# Minibinder edits against a Bacteroidales integrase-related protein

The target was the phage integrase SAM-like domain and Arm DNA-binding domain-containing protein from Bacteroidales.

Target sequence: MTNLCTKVTVRKRPIKNGQLSLYLDFYPAIRNPRTGKLSRREYLGIYIYAHPKEKFEVQYNKSMLQNAELIRCQRIQSIINQDFGFIDHTKGRESFIEYFREAMNESTNYRNWENAFKHFCNYAKGECCFDDITVEFCQGFLTHMLKLKTPSGGTMKASTANNNFGKLIAVIRRACI

Starting minibinder: MLERFRRRIERDLERAGSKFEREALRVYLEFIQELMEEDPEALEKHPEFFARSYEALKRQLFR

Structure prediction before any mutation:
């Protein structure tokens, strides 16, 4: 796992019949756990309408895109599970929150990073050292965000939660040896 | 058919082995429930489309 995947993106490719084929784009390429081969793309076998004309088509597209984002998150978690043993545990009691802040300050996408950092600090209740970072802890962060209520009474969108989770993954990978 | 399809999704949801699988099935179930309220005839008009789309989703969840 020397080439850590830092970005997973849901993409749409036009096909015949006015449909879009959904796939995941990995940067850099990952090893497909089912085939063992390196790949930049994973086609989901899920198709949506390119030009939805009826209400059910719009709602279907929304549902399938939400599910594509959840699959994106699951793939990120699978990559973490494979790479978890590379975190430098000699940092044990050092503040992971301060480390996250450093990564945020180095980012060119500061606004997106600031939002992820805010939610992470809320989840960790302002205290988190490197020893606290486990698979279960990271999964708990995602679950926490998916349960958050918006002012409108709904819950946080899966795409927002997945994007924030991706920033946590990026920080963890930055900390790997 | 519609009620039977919904019950099948609900059983799959209860049997799901991971939080990810349950969350994804819940998203699809909410779509079906919303559709049953807003356009119940859509499911009856396109039963094989919804069955195929659900099976495609399941293939991704249980890989």
């Amino acid at each position: 796992m020397t080439n850590l995947c830092t970005k997973v993106t849901v993409r749409k490719r036009p096909i015949k019949n006015g449909q879009l084929s959904l796939y995941l784009d990995f940067y850099p390429a990952i090893r497909n756990p089912r085939t063992g081969k390196l790949s930049r793309r994973e086609y989901l076998g899920i198709y949506i309408y390119a030009h939805p004309k009826e209400k059910f088509e719009v709602q279907y597209n929304k549902s399938m895109l939400q599910n594509a984002e959840l699959i994106r998150c699951q793939r990120i978690q699978s990559i973490i599970n494979q790479d978890f043993g590379f975190i430098d545990h000699t940092k044990g009691r050092e503040s992971f929150i301060e480390y996250f802040r450093e990564a945020m300050n180095e980012s060119t996408n500061y606004r997106n990073w600031e939002n992820a950092f805010k939610h992470f600090c809320n989840y960790a209740k302002g205290e988190c050292c490197f020893d606290d970072i486990t698979v279960e802890f990271c999964q708990g962060f995602l679950t926490h965000m998916l349960k958050l209520k918006t002012p409108s009474g709904g819950t946080m969108k899966a795409s927002t939660a997945n994007n924030n989770f991706g920033k946590l993954i990026a920080v963890i990978r930055r900390a790997c040896i | 058919m519609l009620e039977r399809f919904r019950r099948r999704i609900e059983r799959d949801l209860e049997r799901a082995g991971s939080k990810f699988e349950r969350e994804a099935l819940r998203v699809y179930l909410e779509f079906i429930q919303e559709l049953m309220e807003e356009d119940p005839e859509a499911l009856e008009k396109h039963p094989e489309f919804f069955a195929r789309s659900y099976e495609a989703l399941k293939r991704q969840l249980f890989r």

Every complex described here was modeled, and every binding outcome was predicted from those models rather than measured.

## The faces of binder helices 2 and 4

Bearing the Phe20Tyr, Phe49His and Leu61Tyr edits, the binder was predicted to bind more strongly than the starting design. On helix 2, Tyr20 kept the contact with target Gln74, reached Cys73 and Gln139, and hydrogen-bonded to Gln77. On helix 4, His49 gave up target Phe56 but hydrogen-bonded to target Tyr49. Binder Tyr61 lay against target Ile71 and Gln74, whereas leucine had made no lasting contact. The new interactions probably outweighed a lost hydrogen bond between the binder's Ala24 backbone and target Asn67, though no edit was isolated. This mutant became the baseline.

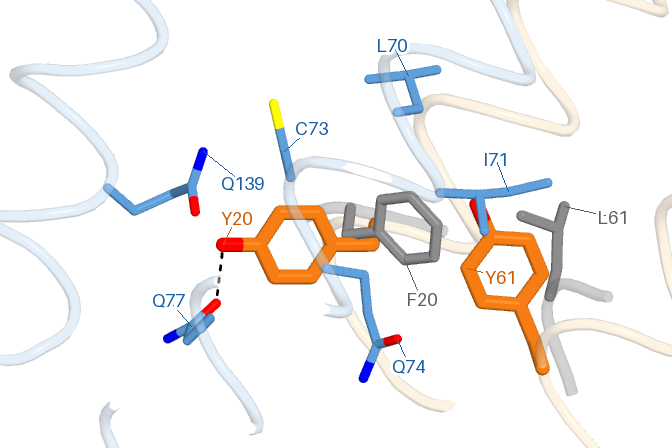
Phe20Tyr and Leu61Tyr, with old side chains in gray, new ones in orange, and target residues including Ile71, Gln74 and Gln77 in blue. The close-ups each come from a single predicted structure, whose polar contacts are dashed; the description keeps to bonds found in a majority of the models.

As for Ala42Leu, Phe50Leu and Tyr61Leu, the binder ended up with worse predicted binding, and the baseline stood. Binder positions 42, on helix 3, and 50, on helix 4, still touched target Phe56. Leu61 kept target Ile71 but lost Gln74, and binder Glu38 lost its hydrogen bond to target Gln59. Leucine may have covered the surface less well than the aromatic rings it replaced.

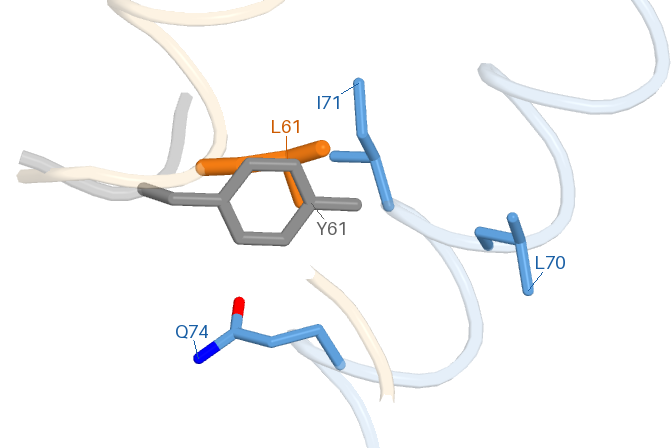
Tyr61Leu beside target Leu70, Ile71 and Gln74.

## Binder helix 2 along the target helix

All told, the Val27Ile and Glu34Arg mutant bound more strongly in the model and became the baseline. Val27 had touched target Gln66 and Asn67, while Ile27 touched only Gln66. Binder Arg34 rested against target Gln59, which glutamate had only grazed. Binder Tyr20 exchanged target Gln139 for Leu70, and binder Tyr61 left target Gln74. Arginine's reach or isoleucine's greater preference for helices could have helped, but their effects were not separated.

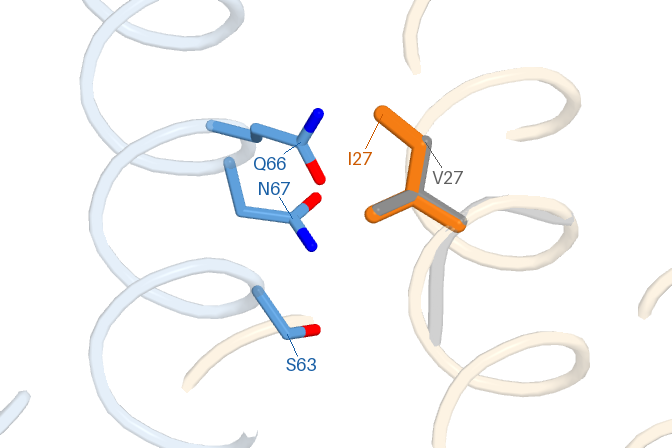
Val27Ile near target Ser63, Gln66 and Asn67, with the old binder laid onto the new pose.

With Ala24Gly alone, the binder was predicted to hold the target more strongly. Alanine had only brushed target Asn67 and Leu70, whereas the glycine backbone hydrogen-bonded to Asn67. Binder Tyr61 also gained hydrogen bonds to that asparagine's side chain and backbone, and binder Ile27 reached target Ser63. Glycine usually costs helix stability, but here removing a methyl group seems to have let the helices sit closer. The edit was carried forward.

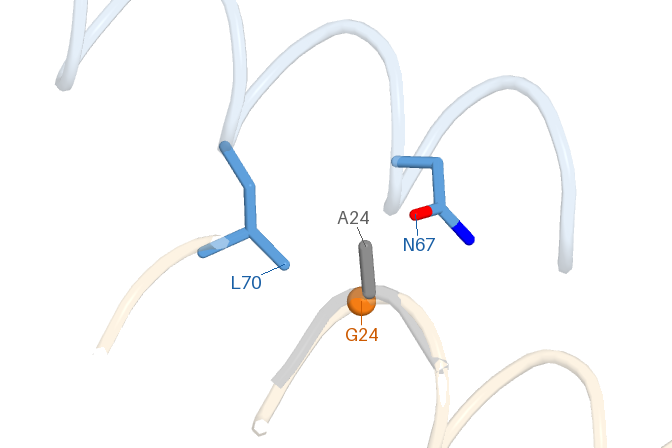
Ala24Gly opposite target Asn67 and Leu70, with the old binder laid onto the new pose.

As for Ile27Lys and Glu38Tyr, predicted binding ended up far worse, and both were dropped. In the baseline, Ile27 lay against target Ser63 and Gln66, and Glu38 formed a salt bridge with target Lys55. The mutant could not be placed reliably on the target, so its contacts were unknown. Putting a charge into a packed site and removing a salt bridge were both plausible causes.

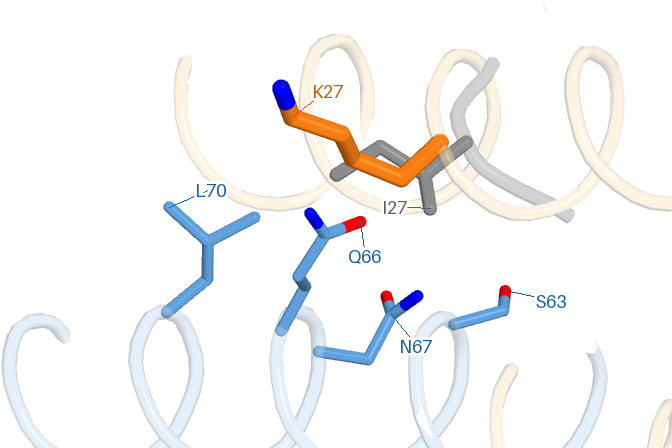
Ile27Lys with target Ser63, Gln66, Asn67 and Leu70.

All told, the Ile27Asn, Leu35Glu and Leu57Phe mutant was computed to bind far more weakly, leaving the baseline unchanged. Asn27 traded packing against target Ser63 and Gln66 for a hydrogen bond to Asn67, while binder Gly24 lost its own bond to that residue. Glu35 put a charge against target Phe56, where leucine had offered a nonpolar surface. Phe57 kept target Asn67 and added Ile71, but binder Phe50 and Ser53 lost their packing against target Phe56 and Tyr60, respectively. Added polarity and bulk may have unsettled both helices.

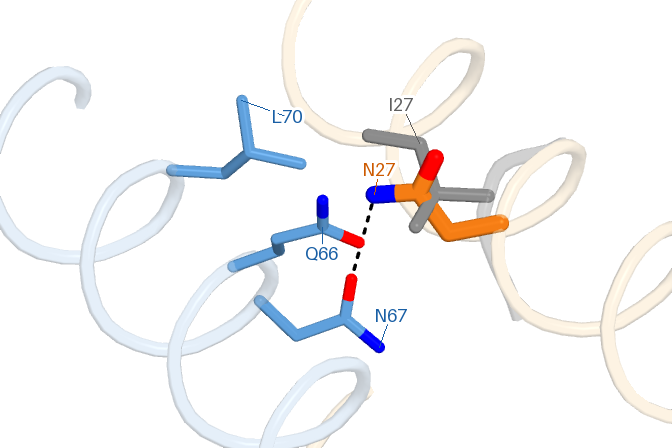
Ile27Asn near target Gln66, Asn67 and Leu70, with the old binder laid onto the new pose.

## The binder's C-terminal end

Bearing Ile27His and Arg63Trp, the binder was predicted to bind less strongly, and neither edit was kept. His27 retained target Gln66 but lost Ser63. At the binder's tip, Arg63 had touched target Phe86, whereas tryptophan lay among target Ile30, Pro33, Glu42, Arg75 and Ser78. This broader footprint brought no net benefit, perhaps because histidine fitted poorly on helix 2.

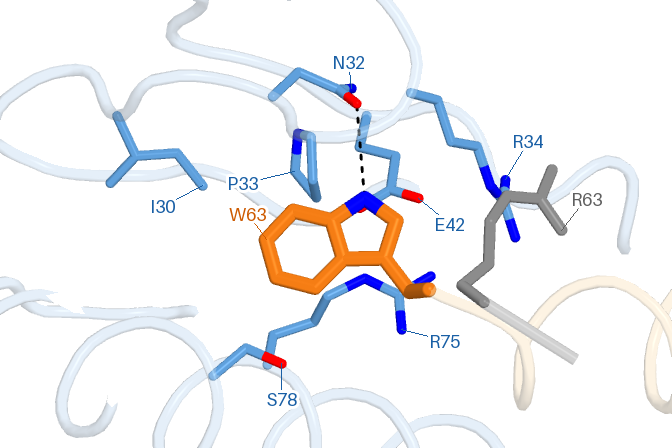
Arg63Trp among target Ile30, Pro33, Glu42, Arg75 and Ser78, with the old binder laid onto the new pose.

As for Ala56Asn, Tyr61Trp and Arg63Leu, the modeled binder ended up binding worse, so the baseline stayed. Asn56 hydrogen-bonded to the backbone of target Gly45, which alanine had scarcely reached, and position 63 moved from target Phe86 to target Arg34. Trp61 covered target Leu70 and Ile71 but lacked tyrosine's hydrogen bonds to Asn67. That loss may have outweighed the new bond.

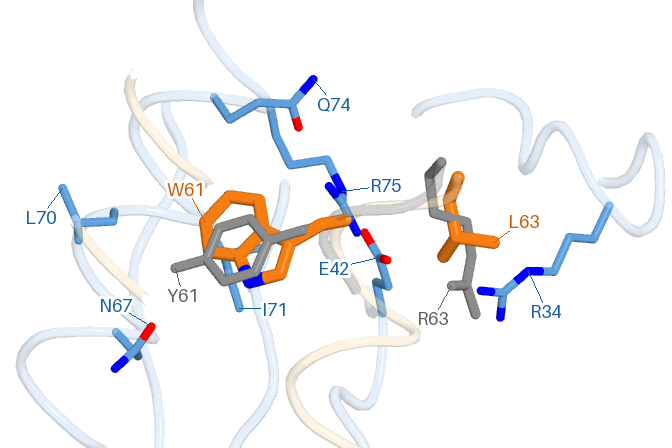
Arg63Leu and Tyr61Trp with target residues including Arg34, Asn67, Leu70 and Ile71.

## Around target Asn67 and the aromatic patch

All told, the Gly24Ala and His49Phe mutant, which restored two starting residues, had far weaker predicted binding and was set aside. Ala24 lost the backbone hydrogen bond to target Asn67, and binder Tyr61 lost its bonds there too, mirroring the earlier glycine result. Phe49 sat against target Tyr49 and Tyr60 but could not hydrogen-bond as histidine had. The alanine probably contributed, while the share due to phenylalanine remained unclear.

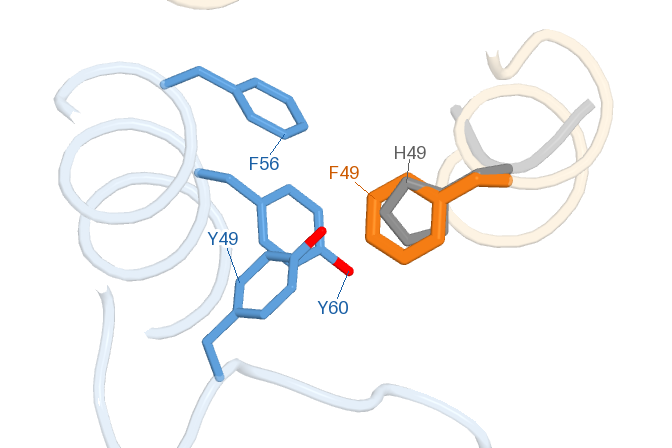
His49Phe beside target Tyr49, Phe56 and Tyr60, with the old binder laid onto the new pose.

Carrying Glu23Ala, Ala42Leu and Tyr61Phe, the binder was expected to bind far less strongly, and the baseline was retained. Positions 23 and 42 still met target Leu70 and Phe56, respectively, but binder Leu35 came away from Phe56, possibly crowded out by the larger Leu42. Phe61 kept target Ile71 but, lacking a hydroxyl, lost the hydrogen bonds to Asn67. Either disruption could have mattered.

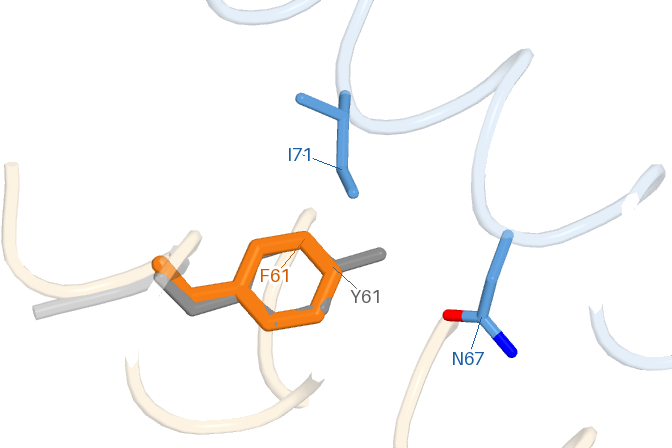
Tyr61Phe beside target Asn67 and Ile71, with the old binder laid onto the new pose.

## Binder helix 4 near target Ile71

As for Glu10Arg and Gln60Ala, the binder ended up with better predicted binding, and both edits entered the baseline. Position 10, on helix 1, had no persistent target contact before or after. Gln60 had hydrogen-bonded to target Arg75 and the Leu44 backbone. Ala60 gave up target Leu44, kept Ile71, and bonded to Arg75 through its own backbone. Binder Ser18 and the Tyr61 backbone gained hydrogen bonds to target Gln74. The smaller residue may have let this end settle closer, although the charge reversal on helix 1 could also have contributed.

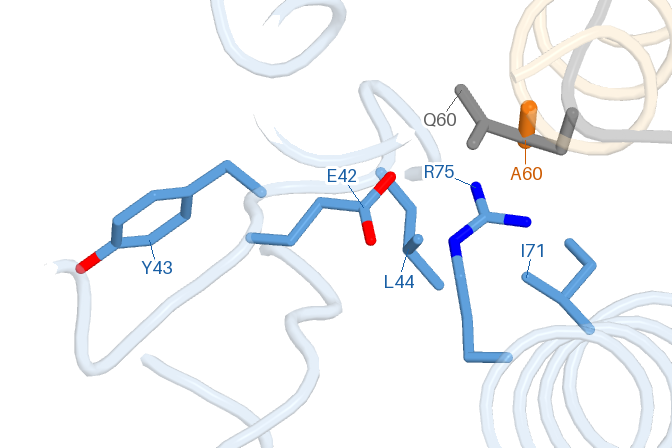
Gln60Ala with target Glu42, Tyr43, Leu44, Ile71 and Arg75.

All told, the Tyr61Leu mutant bound more weakly in the model, so tyrosine stayed. Tyr61 had spanned target Asn67, Leu70 and Ile71 while hydrogen-bonding to Asn67 and Gln74, and leucine kept only Ile71. Binder Ser18, Ser53 and Arg63 also lost hydrogen bonds to the target. Made alone, this edit showed that tyrosine itself mattered, probably because its ring and hydroxyl together steadied the surrounding interface.

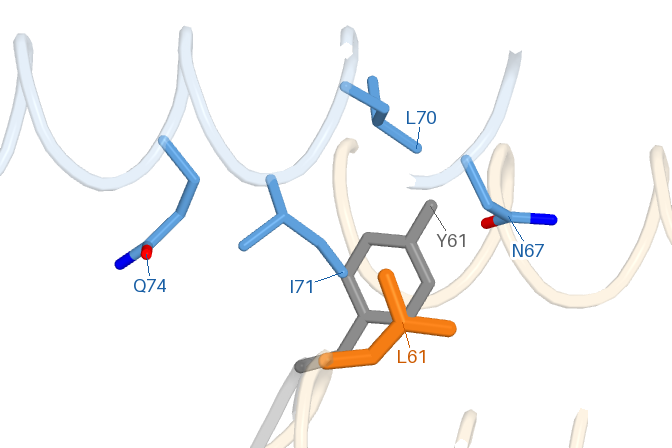
Tyr61Leu beside target Asn67, Leu70, Ile71 and Gln74.

## The target surface from Phe56 to Gln66

Bearing Tyr28Asn and Phe31Ala, the binder was predicted to bind far less strongly, and the edits were discarded. On the baseline's helix 2, Tyr28 covered target Met64, and Phe31 nestled among target Gln59, Tyr60 and Ser63. The mutant gave no trustworthy bound arrangement to inspect. Removing both rings probably stripped away central packing, though their separate importance was not tested.

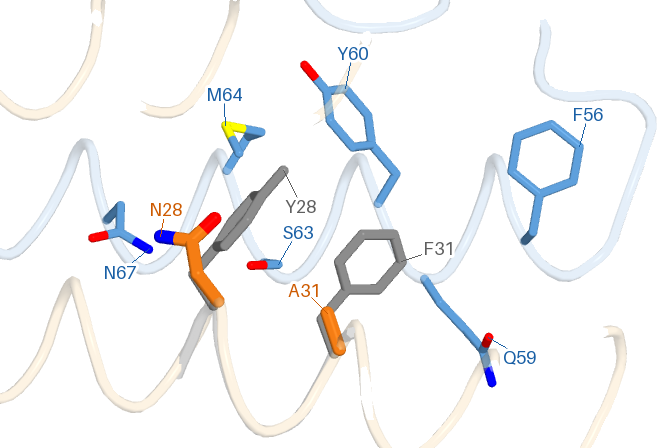
Phe31Ala and Tyr28Asn near target Gln59, Tyr60, Ser63 and Met64, with the mutant laid onto the baseline's pose.

As for Ile27Leu and Phe50Leu, computed binding ended up worse, and the baseline held. Leu27 kept target Gln66 but lost Ser63, while Leu50 still touched target Phe56. Binder Ser53 and Arg63 lost hydrogen bonds to target Tyr60 and Tyr43, respectively. Both edits preserved nonpolar character, which suggested that shape mattered too, whether isoleucine's branching or phenylalanine's flat ring.

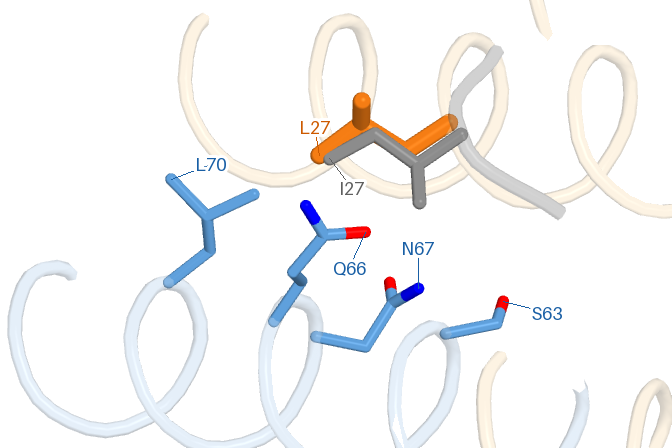
Ile27Leu opposite target Ser63, Gln66, Asn67 and Leu70.

## The ends of binder helix 4 and the tail

All told, the Pro47Leu mutant was predicted to bind about as well as the baseline and was not adopted. Neither residue, at the start of helix 4, made lasting contact with the target. Nearby, binder His49 lost its hydrogen bond to target Tyr49 and its packing against Tyr60. The contacts did not explain why those losses cost so little.

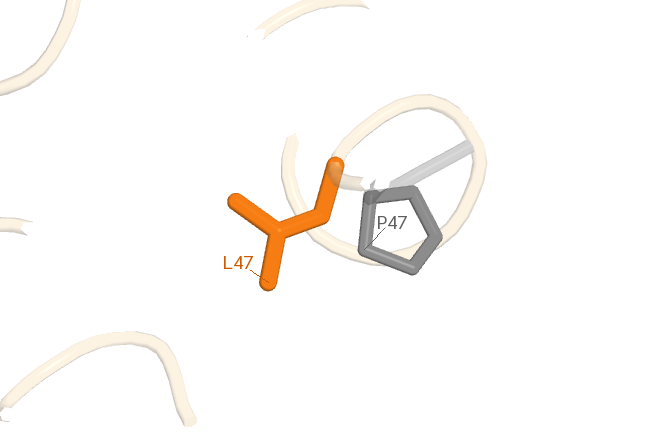
Pro47Leu, with the old binder laid onto the new pose and no target residue close enough to draw.

With Ala60Lys and Arg63Gly, the binder bound far less strongly in the model, and neither edit was kept. Arg63 had formed a salt bridge with target Glu42, hydrogen-bonded to the Tyr43 backbone and touched Phe86, whereas glycine merely skimmed target Arg34. Lys60 took over the Glu42 and Tyr43 interactions but brought its positive charge close to target Arg75. Binder Ser18 and Tyr61 also lost their bonds to target Gln74. Repulsion, renewed bulk at position 60 and a looser tail were all possible causes.

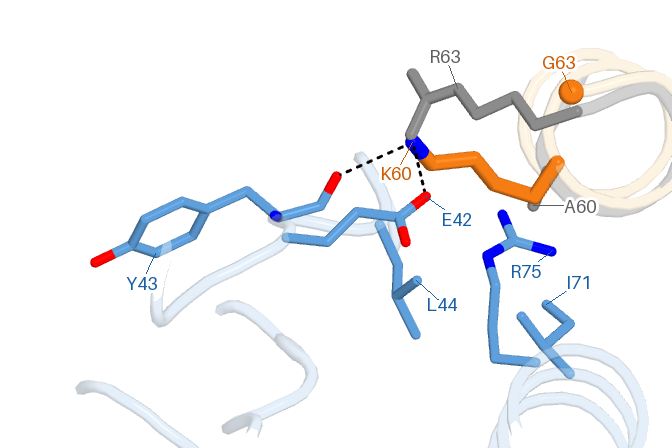
Ala60Lys and Arg63Gly near target Glu42, Tyr43 and Arg75, with the old binder laid onto the new pose.

As for Ile27Tyr and Arg63Gln, the binder ended up with worse predicted binding, and the baseline remained. Tyr27 kept target Gln66 but exchanged Ser63 for Leu70. Neutral Gln63 lost arginine's contacts, including the salt bridge to target Glu42, and only brushed target Arg34 and Arg75. The missing charge pair or the shifted packing could have accounted for the decline.

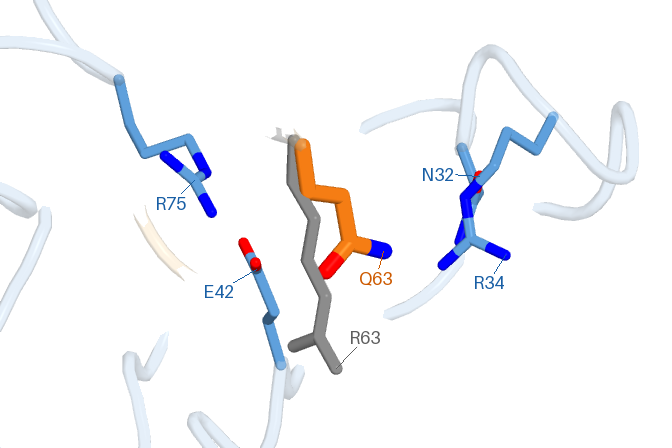
Arg63Gln near target Asn32, Arg34, Glu42 and Arg75, with the old binder laid onto the new pose.

## The whole interface

The best design was the baseline established by Glu10Arg and Gln60Ala, which also carried Phe20Tyr, Ala24Gly, Val27Ile, Glu34Arg, Phe49His and Leu61Tyr. It was predicted to bind far better than the starting design, and its interface was modeled with confidence.

Final sequence: MLERFRRRIRRDLERAGSKYEREGLRIYLEFIQRLMEEDPEALEKHPEHFARSYEALKRAYFR

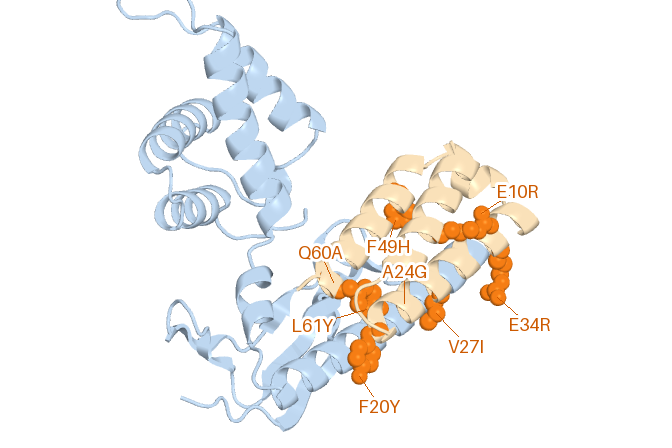
The final complex, with the target in pale blue, the binder in pale orange, and side chains that differ from the start as orange spheres.

The predictions favored a close fit around target Asn67. The clearest evidence, from single edits, supported glycine at binder position 24 for backbone approach and tyrosine at 61 for packing combined with hydrogen bonding.

Combined edits gave less direct support for isoleucine at binder position 27, aromatic rings at 28 and 31, and a nonpolar set of Leu35, Ala42 and Phe50 around target Phe56. Favored designs also had a small residue at 60, an acid at 38 facing target Lys55, and arginine at 63 near target Glu42. Binder Tyr20 and His49 supplied polar rings, although the histidine's contacts appeared dispensable in one mutant.

The predictions disfavored mutants that put polar, charged or differently shaped residues at binder position 27, an acid against target Phe56, or lysine beside target Arg75, as well as those that removed the central rings or the Tyr61 hydroxyl. New contacts at the edge did not make up for disturbing the fit along the target helix.